# Mutating an antibody against Helicobacter holo-[acyl-carrier-protein] synthase

The target is holo-[acyl-carrier-protein] synthase from Helicobacter: MEIGVDIVSIFRIKKILDKHADAFLKKFLSLEEIALTKYNPQTIAGFWAAKEACSKALGVGIGKHLSFLDIQLTKNHNNAPLITLINNKMEYFEIKNLKVSITHETEFAIAVVIAQ

The starting antibody Fv, with its heavy (H:) and light (L:) chains each numbered sequentially: VH: QVQLQQSGPRLVRPSQTLSLTCAISGDSISNTLYTYSWIRQSPSRGLEWLGRTDYFGIWLDDYAVSVKSRITVNPDTSRNQFTLQLNSVTPEDTALYYCARVREPLRPSEPPKEYWGQGTLVTVSS VL: QSALTQPASVSGSPGQSITISCTGTSSDIGNYDEVSWYQQHPDKAPKVLLYEVSKRLSGVSSRFSGSKSGNTASLTISGLQAEDQADYHCSSGARNNQLVFGGGTKLTVL

Structure prediction before any mutation:
């Protein structure tokens, strides 16, 4: 069982989103994930933190072995976040299960990911 | 303390590529939400923003429409520097070139921190 | 040819207040608060004084203030001092991820 955590400034997310809009979002989110955010900076920051936390739980960070787009976020019927790896990365990292929790406050978003 | 040190040629021939380097000391260029820009200044056009690259875990570029077809701004994290490449220069590209870095704050109550290089006068002439 | 229009020069005597205008469009200034003001002394790089129309950077005197009305942003310098003699530039970062500058204003302190 491995754990990753990340915290990100919502203000900084808003600044980069204001500058780059879809160019920023498309670098780390799929079209389906962008739609889930509804362009809300708090939600976008939460998704960023979740993907960074996931990369930390896998022990590699975002880079050569794991891209942001290898990590997929969805929501269940209770609006709770779900996380998985695509592009055969669940098998590559030998991961059976990923769990995520995302919260945000006025200034920050925080995510925790557990990999097993 | 953060300093930006510029280097590069002072004379470039028309049709060549202008390459300038901005080396950062006192901080890493791969820290989150730094903006790295090139700005030039001439008597006829005043200050003119050329382009930037933003770091937020990934690199994101924007270029001025007037130079977009000819410009690249490249970060080099291993040397803690970023470069300007401007292709196919003409005498109208003669200017004083500045690099700049802005560090955005973590929250809106805090001001950004902005640092400029010393400037490099580049002449484009035969 | 600048996207933002500034007067070419202004002058004032020590102790006076002066105002420098920066006029653009609704896309540059009117609908957005992405206006910055820079001071530039001879042979030096520009130094940002104000950002987001009216917010001062750390260490910038309260004699420098900014405002916006319609498509025009304004920099006001109160209690004018000899060291305020410099070039002043406005900028806007609002239009399509582009940063544009005004033509600059030369301030002479008489």
């Amino acid at each position: 069982m491995e754990i990753g955590v990340d915290i990100v400034s919502i203000f900084r997310i808003k600044k980069i989103l204001d500058k780059h809009a879809d160019a920023f979002l498309k670098k780390f989110l799929s079209l389906e994930e962008i739609a889930l955010t509804k362009y809300n900076p708090q939600t976008i920051a939460g998704f960023w933190a979740a993907k960074e936390a996931c990369s930390k739980a896998l022990g590699v960070g975002i880079g050569k072995h794991l891209s942001f787009l290898d990590i997929q976020l969805t929501k269940n019927h209770n609006n709770a976040p779900l996380i998985t790896l695509i592009n055969n990365k669940m098998e590559y990292f030998e991961i059976k299960n990923l769990k995520v929790s995302i919260t945000h406050e006025t200034e920050f978003a925080i995510a925790v990911v557990i990999a097993q | 303390q953060v300093q930006l040190q510029q280097s590069g040629p002072r004379l470039v021939r028309p049709s060549q590529t202008l390459s300038l380097t901005c080396a950062i000391s006192g901080d890493s260029i791969s820290n989150t939400l730094y903006t790295y820009s090139w700005i030039r200044q001439s008597p006829s056009r005043g200050l003119e923003w050329l382009g930037r690259t933003d770091y937020f875990g990934i690199w994101l570029d924007d270029y001025a429409v007037s130079v977009k077809s000819r410009i690249t701004v490249n970060p080099d994290t291993s040397r803690n520097q970023f470069t300007l490449q401007l292709n196919s220069v003409t005498p109208e590209d003669t200017a004083l070139y500045y690099c700049a870095r802005v560090r955005e704050p973590l929250r809106p109550s805090e001001p950004p921190k902005e640092y400029w290089g010393q400037g490099t006068l580049v002449t484009v002439s035969s | 040819q600048s996207a933002l229009t500034q007067p070419a020069s202004v002058s004032g005597s020590p102790g006076q207040s002066i105002t420098i205008s920066c006029t653009g469009t609704s896309s540059d200034i009117g609908n957005y608060d992405e206006v910055s003001w820079y001071q530039q002394h001879p042979d030096k790089a520009p130094k940002v004084l104000l950002y987001e129309v009216s917010k001062r950077l750390s260490g910038v005197s309260s004699r420098f203030s900014g405002s916006k009305s319609g498509n025009t942003a304004s920099l006001t310098i109160s209690g004018l001092q000899a060291e305020d003699q410099a070039d002043y530039h406005c900028s806007s970062g609002a239009r399509n991820n582009q940063l544009v500058f005004g033509g600059g204003t030369k301030l002479t302190v008489l």

All structures and effects on binding here are computed predictions, not measurements.

## Design 1: H:T32I/H:L33I/H:R103N/H:P108V

Before mutation, H:Leu33 rests against target Arg12, which H:Thr32 only grazes. In CDR-H3, H:Pro108 lies on target Phe11, while H:Arg103 has no consistent partner.

The four mutations are expected to weaken binding greatly, so the starting antibody remains the reference. The variant cannot be placed reliably on the target. Replacing the proline may loosen the loop and its fit against Phe11, though any of the four could be responsible.

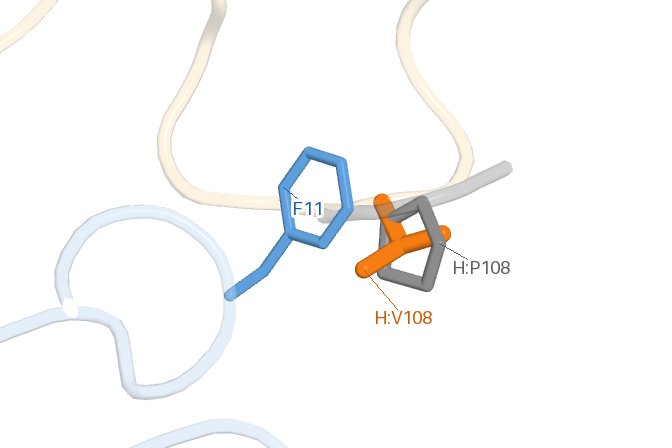
H:P108V overlaid on the reference pose beside target Phe11, with the old side chain gray, the new one orange and the target blue. Here and below, any dashes link polar atoms that lie close in one sampled model; a bond that most other predictions lack is treated as absent in the text.

## Design 2: H:T35V/H:W59Y/H:L106K

H:Thr35 hydrogen-bonds to target Lys19. The backbones of H:Trp59 and H:Leu106 bond to target Lys27 and Ser9, respectively, and the leucine also leans on target Arg12.

Following these mutations, the complex is predicted to be much less stable, and no dependable pose emerges. Valine lacks threonine's hydroxyl, and lysine would bring a positive charge close to Arg12. Either could plausibly hurt.

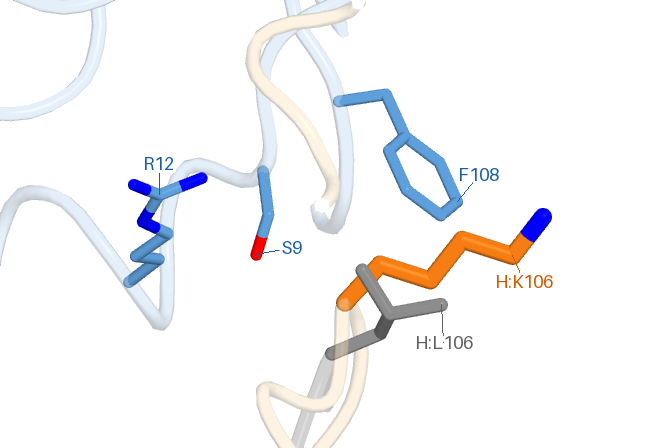
H:L106K with target Ser9, Arg12 and Phe108.

## Design 3: H:T35W/H:D54V/H:F56V/L:N97Y

H:Thr35, H:Asp54 and L:Asn97 all make polar contacts with target Lys19, the aspartate through a salt bridge. H:Phe56 sits in a largely hydrophobic target patch that includes Val8, Ile13, Ile16 and Trp48.

This set renders the antibody less potent at binding in the prediction, with its position left uncertain. A likely cost is that Lys19 loses its small polar partners together, including the one that balances its charge.

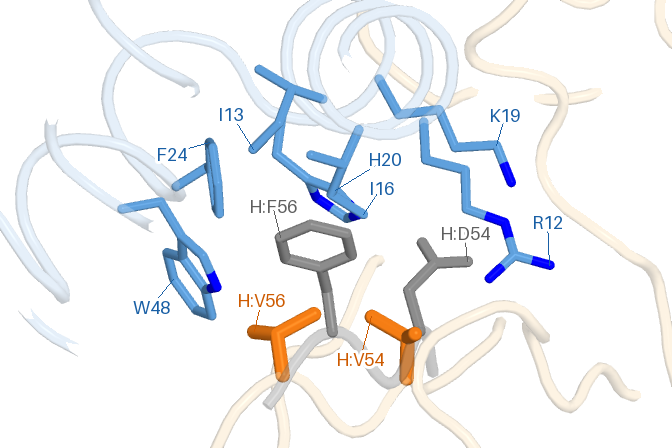
H:F56V/H:D54V overlaid on the reference pose, with target Ile13, Ile16, Lys19, His20 and Trp48.

## Design 4: H:L33W/H:T35Y/H:F56W/H:R107Y

Large aromatics go into all three heavy-chain CDRs. They replace H:Leu33 on target Arg12, H:Thr35 at target Lys19, H:Phe56 in the hydrophobic patch, and H:Arg107, which forms a salt bridge with target Glu107.

The result is likely a far poorer binder than the reference, by prediction. Its contacts cannot be trusted, but the added bulk may crowd the interface, and tyrosine cannot replace arginine's charge.

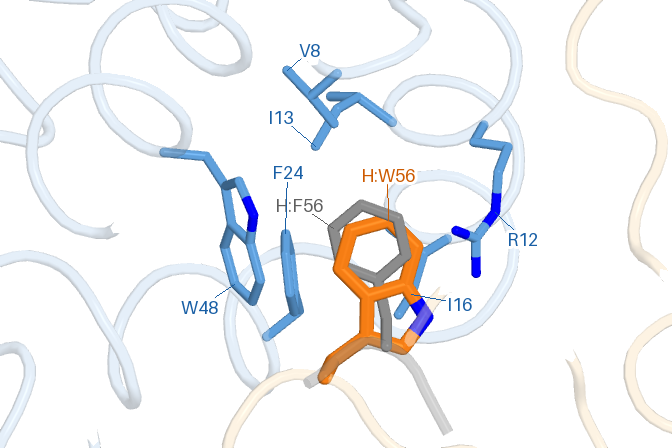
H:F56W among target Val8, Arg12, Ile13, Ile16, Phe24 and Trp48.

## Design 5: H:F56W/H:L106K/H:R107M/L:N97Q

H:Phe56 in the hydrophobic patch changes along with H:Leu106, H:Arg107 and L:Asn97, which meet target Arg12, Glu107 and Lys19, respectively.

These mutations are expected to weaken binding sharply, and the antibody finds no clear placement. H:F56W, H:L106K and removal of the H:Arg107 charge have each appeared in an earlier setback. That makes all three suspects, although none is tested alone.

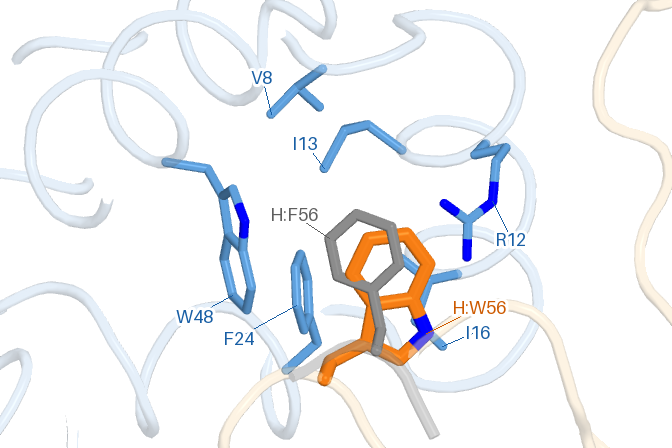
H:F56W and its target neighbors, including Ile13, Ile16 and Trp48.

## Design 6: H:L33V/H:T35D/H:I58D/H:P108K

H:Ile58 in CDR-H2 nestles among target Phe24, Lys27, Trp48 and Phe68. H:Leu33, H:Thr35 and H:Pro108 contact target Arg12, Lys19 and Phe11, in that order.

With these mutations, the modelled complex is far less stable and its geometry is unresolved. Burying aspartate among aromatic rings would strip water from a charged group, which is usually costly. Lysine beside Phe11 may be a similar mismatch.

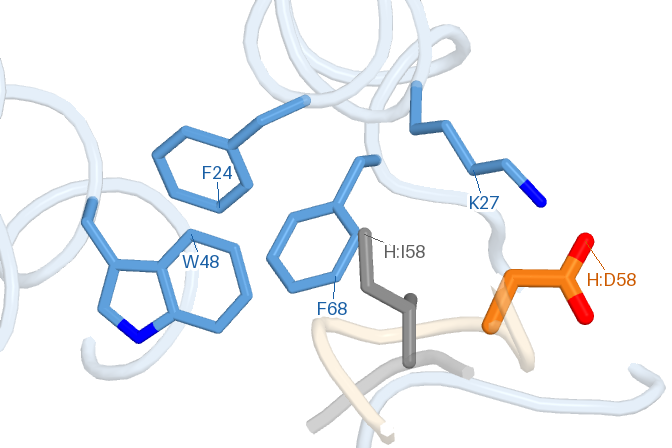
H:I58D overlaid on the reference pose, with target Phe24, Lys27, Trp48 and Phe68.

## Design 7: H:L33Y/H:E104D

Both original residues engage target Arg12, H:Leu33 by packing and H:Glu104 through a backbone hydrogen bond.

The pair is predicted to render the antibody much less potent at binding. There is no reliable pose to explain why. Tyrosine may be too bulky beside Arg12, or the shorter aspartate may change how CDR-H3 sits despite keeping the charge.

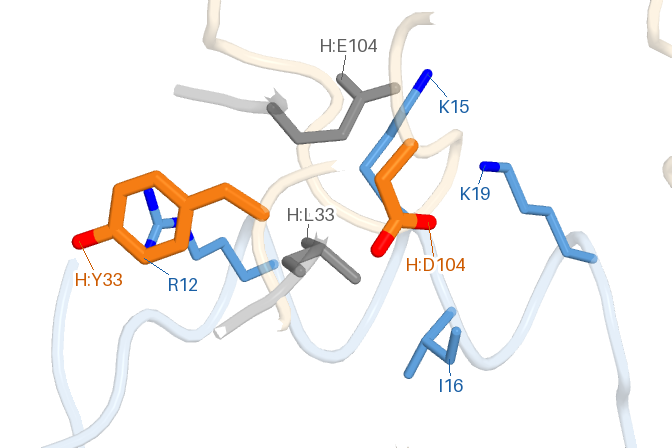
H:L33Y/H:E104D overlaid on the reference pose, with target Arg12, Lys15, Ile16 and Lys19.

## Design 8: H:T32E/H:W59R

H:Thr32 in CDR-H1 only brushes target Arg12. H:Trp59 in CDR-H2 holds target Lys27 through a backbone hydrogen bond.

This design is likely a better binder, as computed, and becomes the new reference. H:Glu32 forms a salt bridge with Arg12, and neighboring H:Asn31 gains a backbone bond to it. H:Arg59 keeps the Lys27 bond, which needs no particular side chain. H:Asp54 shifts its packing from target Ile16 to Lys19, while H:Thr35 loses its Lys19 bond and H:Phe56 leaves target Phe24. The firmer hold on Arg12 may outweigh those losses, but either mutation could drive the gain.

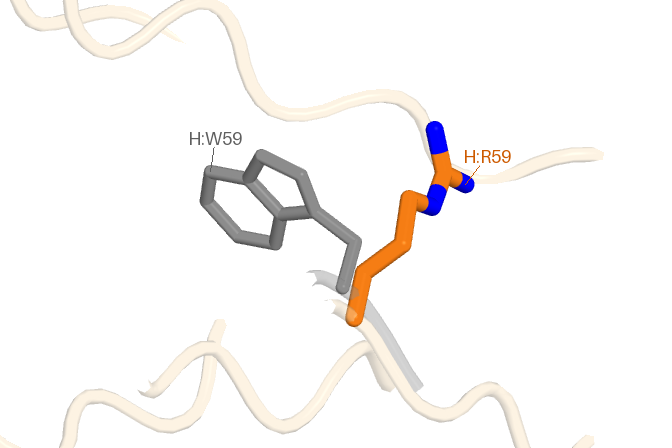
H:W59R, with no target residue near enough to be drawn.

## Design 9: H:R52K/H:D54E/H:R107S

H:Arg52 sits near the like charge of target Lys19. H:Asp54 pairs with that lysine and hydrogen-bonds to target His20, while H:Arg107 pairs with target Glu107.

The three mutations are expected to weaken binding substantially. H:Glu54 now bridges to target Arg12, H:Glu32 loses its own bridge there, and H:Lys52 remains near Lys19. H:Ser107 scarcely reaches the target. The longer acid seems to rearrange the charge network, so even a conservative swap may be disruptive here, though the lost Glu107 bridge could matter as much.

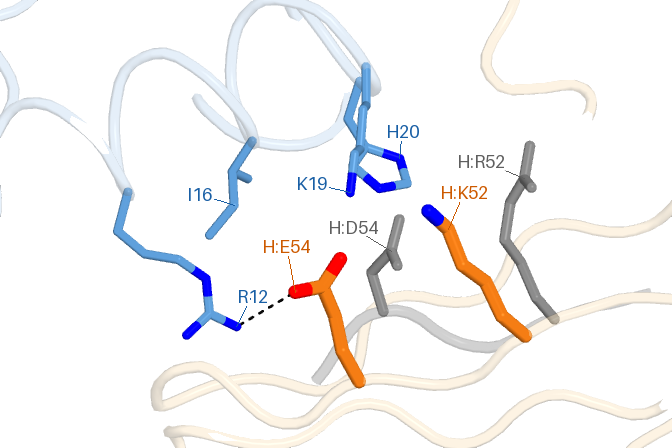
H:D54E/H:R52K with target Arg12, Ile16, Lys19 and His20.

## Design 10: H:L60F/H:P105G/L:D28N

H:Leu60 lies against the target's helical residues His20, Ala23, Phe24 and Lys27. H:Pro105 touches target Phe11 and makes a backbone bond to target Arg12. L:Asp28 has no regular target contact.

Following these mutations, the complex is predicted to be more stable, and all three carry forward. H:Phe60 keeps leucine's contacts and also reaches target Ile16. H:Gly105 gives up Phe11 but retains the backbone bond, and L:Asn97 loses its hydrogen bond to target Lys19. Fuller coverage of a hydrophobic surface by the phenyl ring is a plausible explanation, although its effect is not isolated.

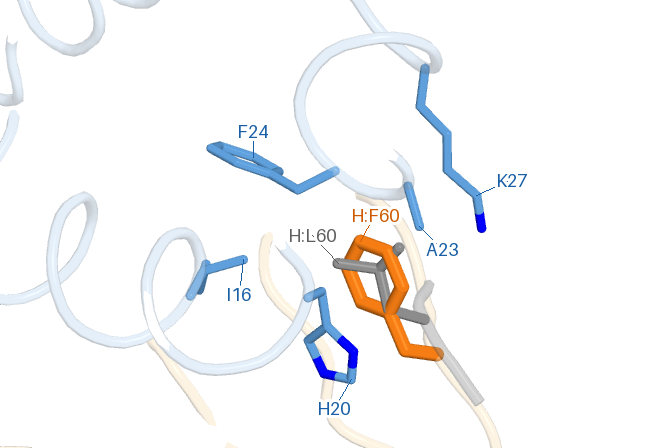
H:L60F with target Ile16, His20, Ala23, Phe24 and Lys27.

## Design 11: H:F56Y/H:F60Y

Two CDR-H2 rings each gain a hydroxyl. H:Phe56 contacts target Val8, Ile13, Ile16 and Trp48, and H:Phe60 covers the target surface from Ile16 to Lys27.

The tyrosines render the antibody far less potent at binding in the prediction, with no convincing pose. One or both hydroxyls probably land where there is little room or no hydrogen-bond partner.

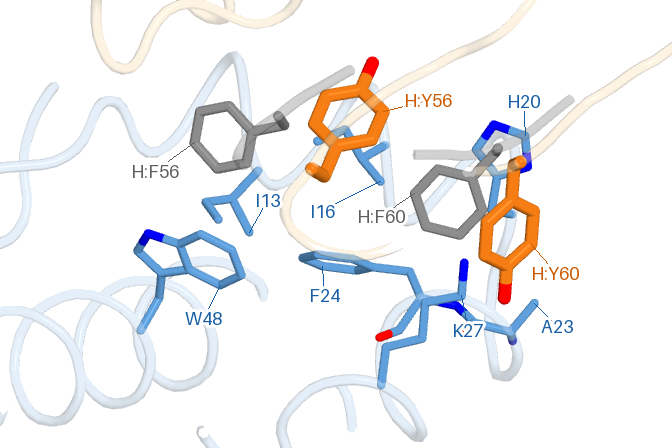
H:F60Y/H:F56Y overlaid on the reference pose, with target Ile13, Ile16, His20, Phe24 and Trp48.

## Design 12: H:D54V/H:G105E

H:Asp54 links target Lys19 and His20, and the backbone of H:Gly105 bonds to target Arg12.

The prediction points to a much poorer binder than the reference, without settling on a bound arrangement. Valine can supply neither the salt bridge nor the side-chain hydrogen bond, a likely cost shared with Design 3. Glutamate might also disturb the CDR-H3 loop.

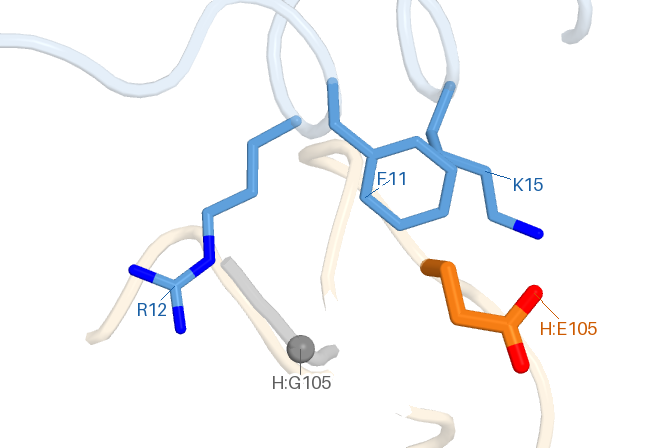
H:G105E overlaid on the reference pose, with target Phe11, Arg12 and Lys15.

## Design 13: H:D54I/H:F56I/H:R103E/H:G105P

Isoleucines replace H:Asp54, the partner of target Lys19 and His20, and H:Phe56 in the hydrophobic patch. H:Arg103 lies near the like-charged target Arg12, to which H:Gly105 bonds.

This combination is expected to weaken binding greatly. H:Ile54 hardly meets Lys19 or His20, and H:Ile56 keeps target Ile16 and Trp48 but misses Val8 and Ile13. H:Glu103 only skims Arg12, while H:Pro105 regains target Phe11. L:Glu34 picks up a salt bridge to Lys19, apparently too little to offset the losses in CDR-H2.

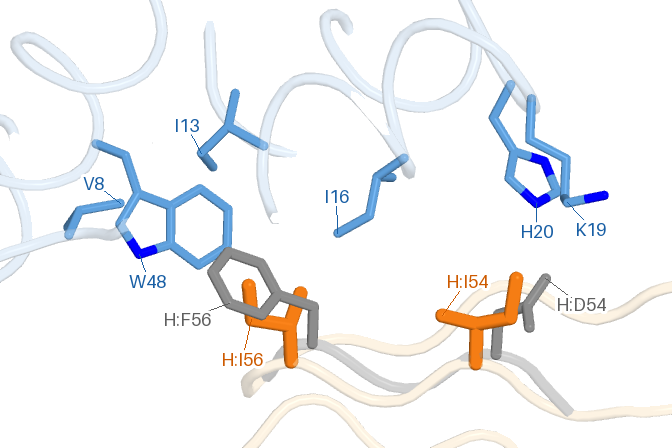
H:F56I/H:D54I with target Val8, Ile13, Ile16, Lys19, His20 and Trp48.

## Design 14: H:E32S/H:L33D/H:L106S/L:N28D

H:Glu32 forms a salt bridge with target Arg12. H:Leu33 and H:Leu106 press against the same arginine and reach target Ile16 and Phe108, respectively. L:Asn28 has no lasting contact.

After these mutations, the computed complex is much less stable and has no well-defined pose. Aspartate might seem a natural partner for Arg12, but arginine also offers a hydrocarbon stem to pack against. Losing the two leucines probably removes useful nonpolar contact.

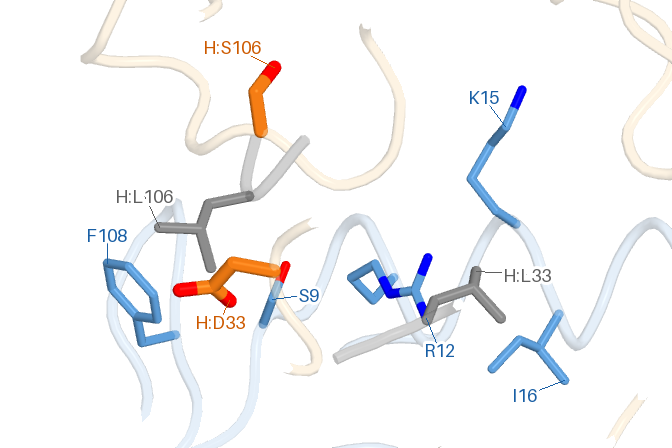
H:L106S/H:L33D with target Ser9, Arg12, Lys15, Ile16 and Phe108.

## Design 15: H:I29A/H:E32S/H:F56M/L:R95P

H:Glu32 pairs with target Arg12, and H:Phe56 sits against target Val8, Ile13, Ile16 and Trp48. Neither H:Ile29 nor L:Arg95 touches the target consistently.

The mutations are predicted to render the antibody more potent at binding, making this the new reference. H:Met56 keeps Ile13, Ile16 and Trp48, perhaps because a flexible, unbranched chain adapts well to the patch. H:Ser32 only grazes Arg12, so that salt bridge appears dispensable. H:Glu104 gains packing with target Phe11 and loses a salt bridge to target Lys15. These contacts do not clearly explain the gain, and the two noncontacting mutations could contribute through loop shape.

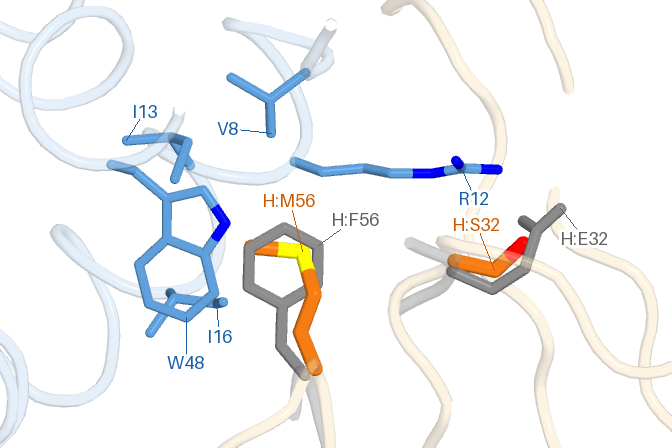
H:F56M/H:E32S with target Val8, Arg12, Ile13, Ile16 and Trp48.

## Design 16: H:Y55V/H:F60L/H:G105P/H:L106P

H:Phe60 covers target Ile16, His20, Phe24 and Lys27, while H:Tyr55 has no stable partner. H:Gly105 and H:Leu106 make backbone bonds to target Arg12 and Ser9, respectively.

This is likely a far poorer binder than the reference, as modelled, and it docks differently. H:Leu60 now makes a backbone bond to Arg12, H:Pro105 loses regular contact, and H:Pro106 lands on target Lys56 and Gly59. Consecutive prolines may force CDR-H3 into a shape unsuited to the original site.

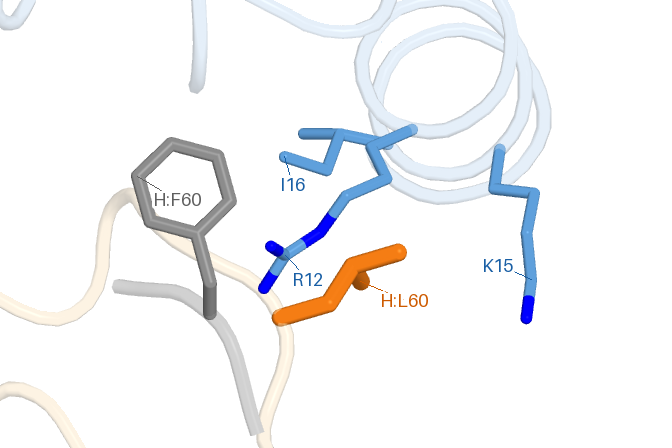
H:F60L with the reference antibody overlaid on this design's pose, beside target Arg12, Lys15 and Ile16.

## Design 17: H:D54V/H:E104Q/H:L106P

H:Asp54 holds target Lys19 and His20. H:Glu104 lies against target Phe11, Arg12 and Lys15, and H:Leu106 contacts target Ser9, Arg12 and Phe108.

These mutations are expected to weaken binding severely. H:Val54 retains only a glancing contact with His20. H:Gln104 and H:Pro106 keep their other partners but release Arg12, and H:Gly105 loses its bond to it too. Loosening the hold on both Lys19 and Arg12 probably accounts for the drop.

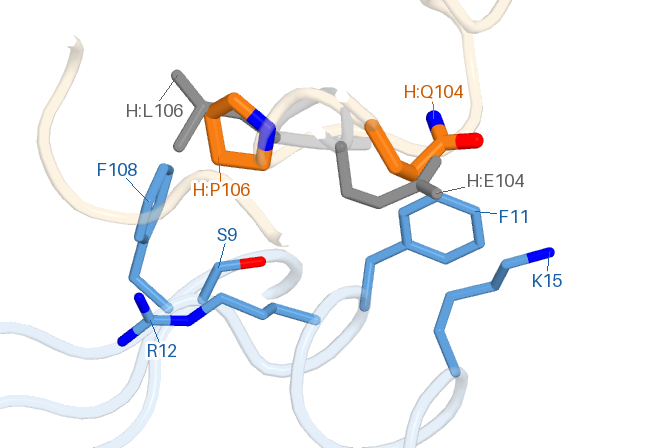
H:L106P/H:E104Q with target Ser9, Phe11, Arg12, Lys15 and Phe108.

## What the predictions favor

Design 15 is the best overall, with far better predicted binding than the start. Its net mutations are H:I29A/H:T32S/H:F56M/H:W59R/H:L60F/H:P105G/L:D28N/L:R95P.

Its sequence is: VH: QVQLQQSGPRLVRPSQTLSLTCAISGDSASNSLYTYSWIRQSPSRGLEWLGRTDYMGIRFDDYAVSVKSRITVNPDTSRNQFTLQLNSVTPEDTALYYCARVREGLRPSEPPKEYWGQGTLVTVSS VL: QSALTQPASVSGSPGQSITISCTGTSSNIGNYDEVSWYQQHPDKAPKVLLYEVSKRLSGVSSRFSGSKSGNTASLTISGLQAEDQADYHCSSGAPNNQLVFGGGTKLTVL

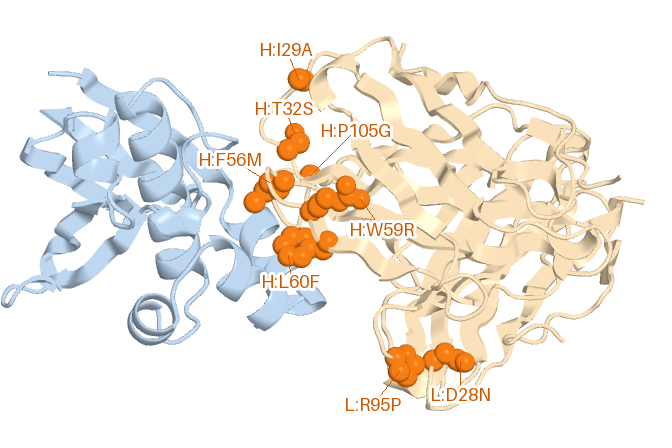
The whole final complex, with the target pale blue, the antibody pale orange and side chains that differ from the start as orange spheres.

Because mutations always come in groups, preferences at single positions are inferences. In CDR-H2, the predictions favor nonpolar side chains over target Ile13, Ile16, Phe24 and Trp48: methionine or phenylalanine at H:56, isoleucine at H:58 and phenylalanine at H:60. Beside them, H:Asp54 supplies a short acid for target Lys19 and His20, and every design that replaces it fares worse.

Around target Arg12, they favor packing from H:Leu33 and H:Leu106, plus backbone hydrogen bonds from H:Asn31, H:Glu104 and H:Gly105. H:Arg107 provides a positive charge for target Glu107, and H:Pro108 a nonpolar ring for target Phe11. Positions H:32 and H:59 appear more tolerant of change.

The predictions argue against hydroxyls, charges or tryptophan in the hydrophobic patch, and against valine or isoleucine at H:56. They also disfavor aromatic or acidic residues at H:33, lysine, serine or proline at H:106, and giving up the salt bridges to target Lys19 and Glu107.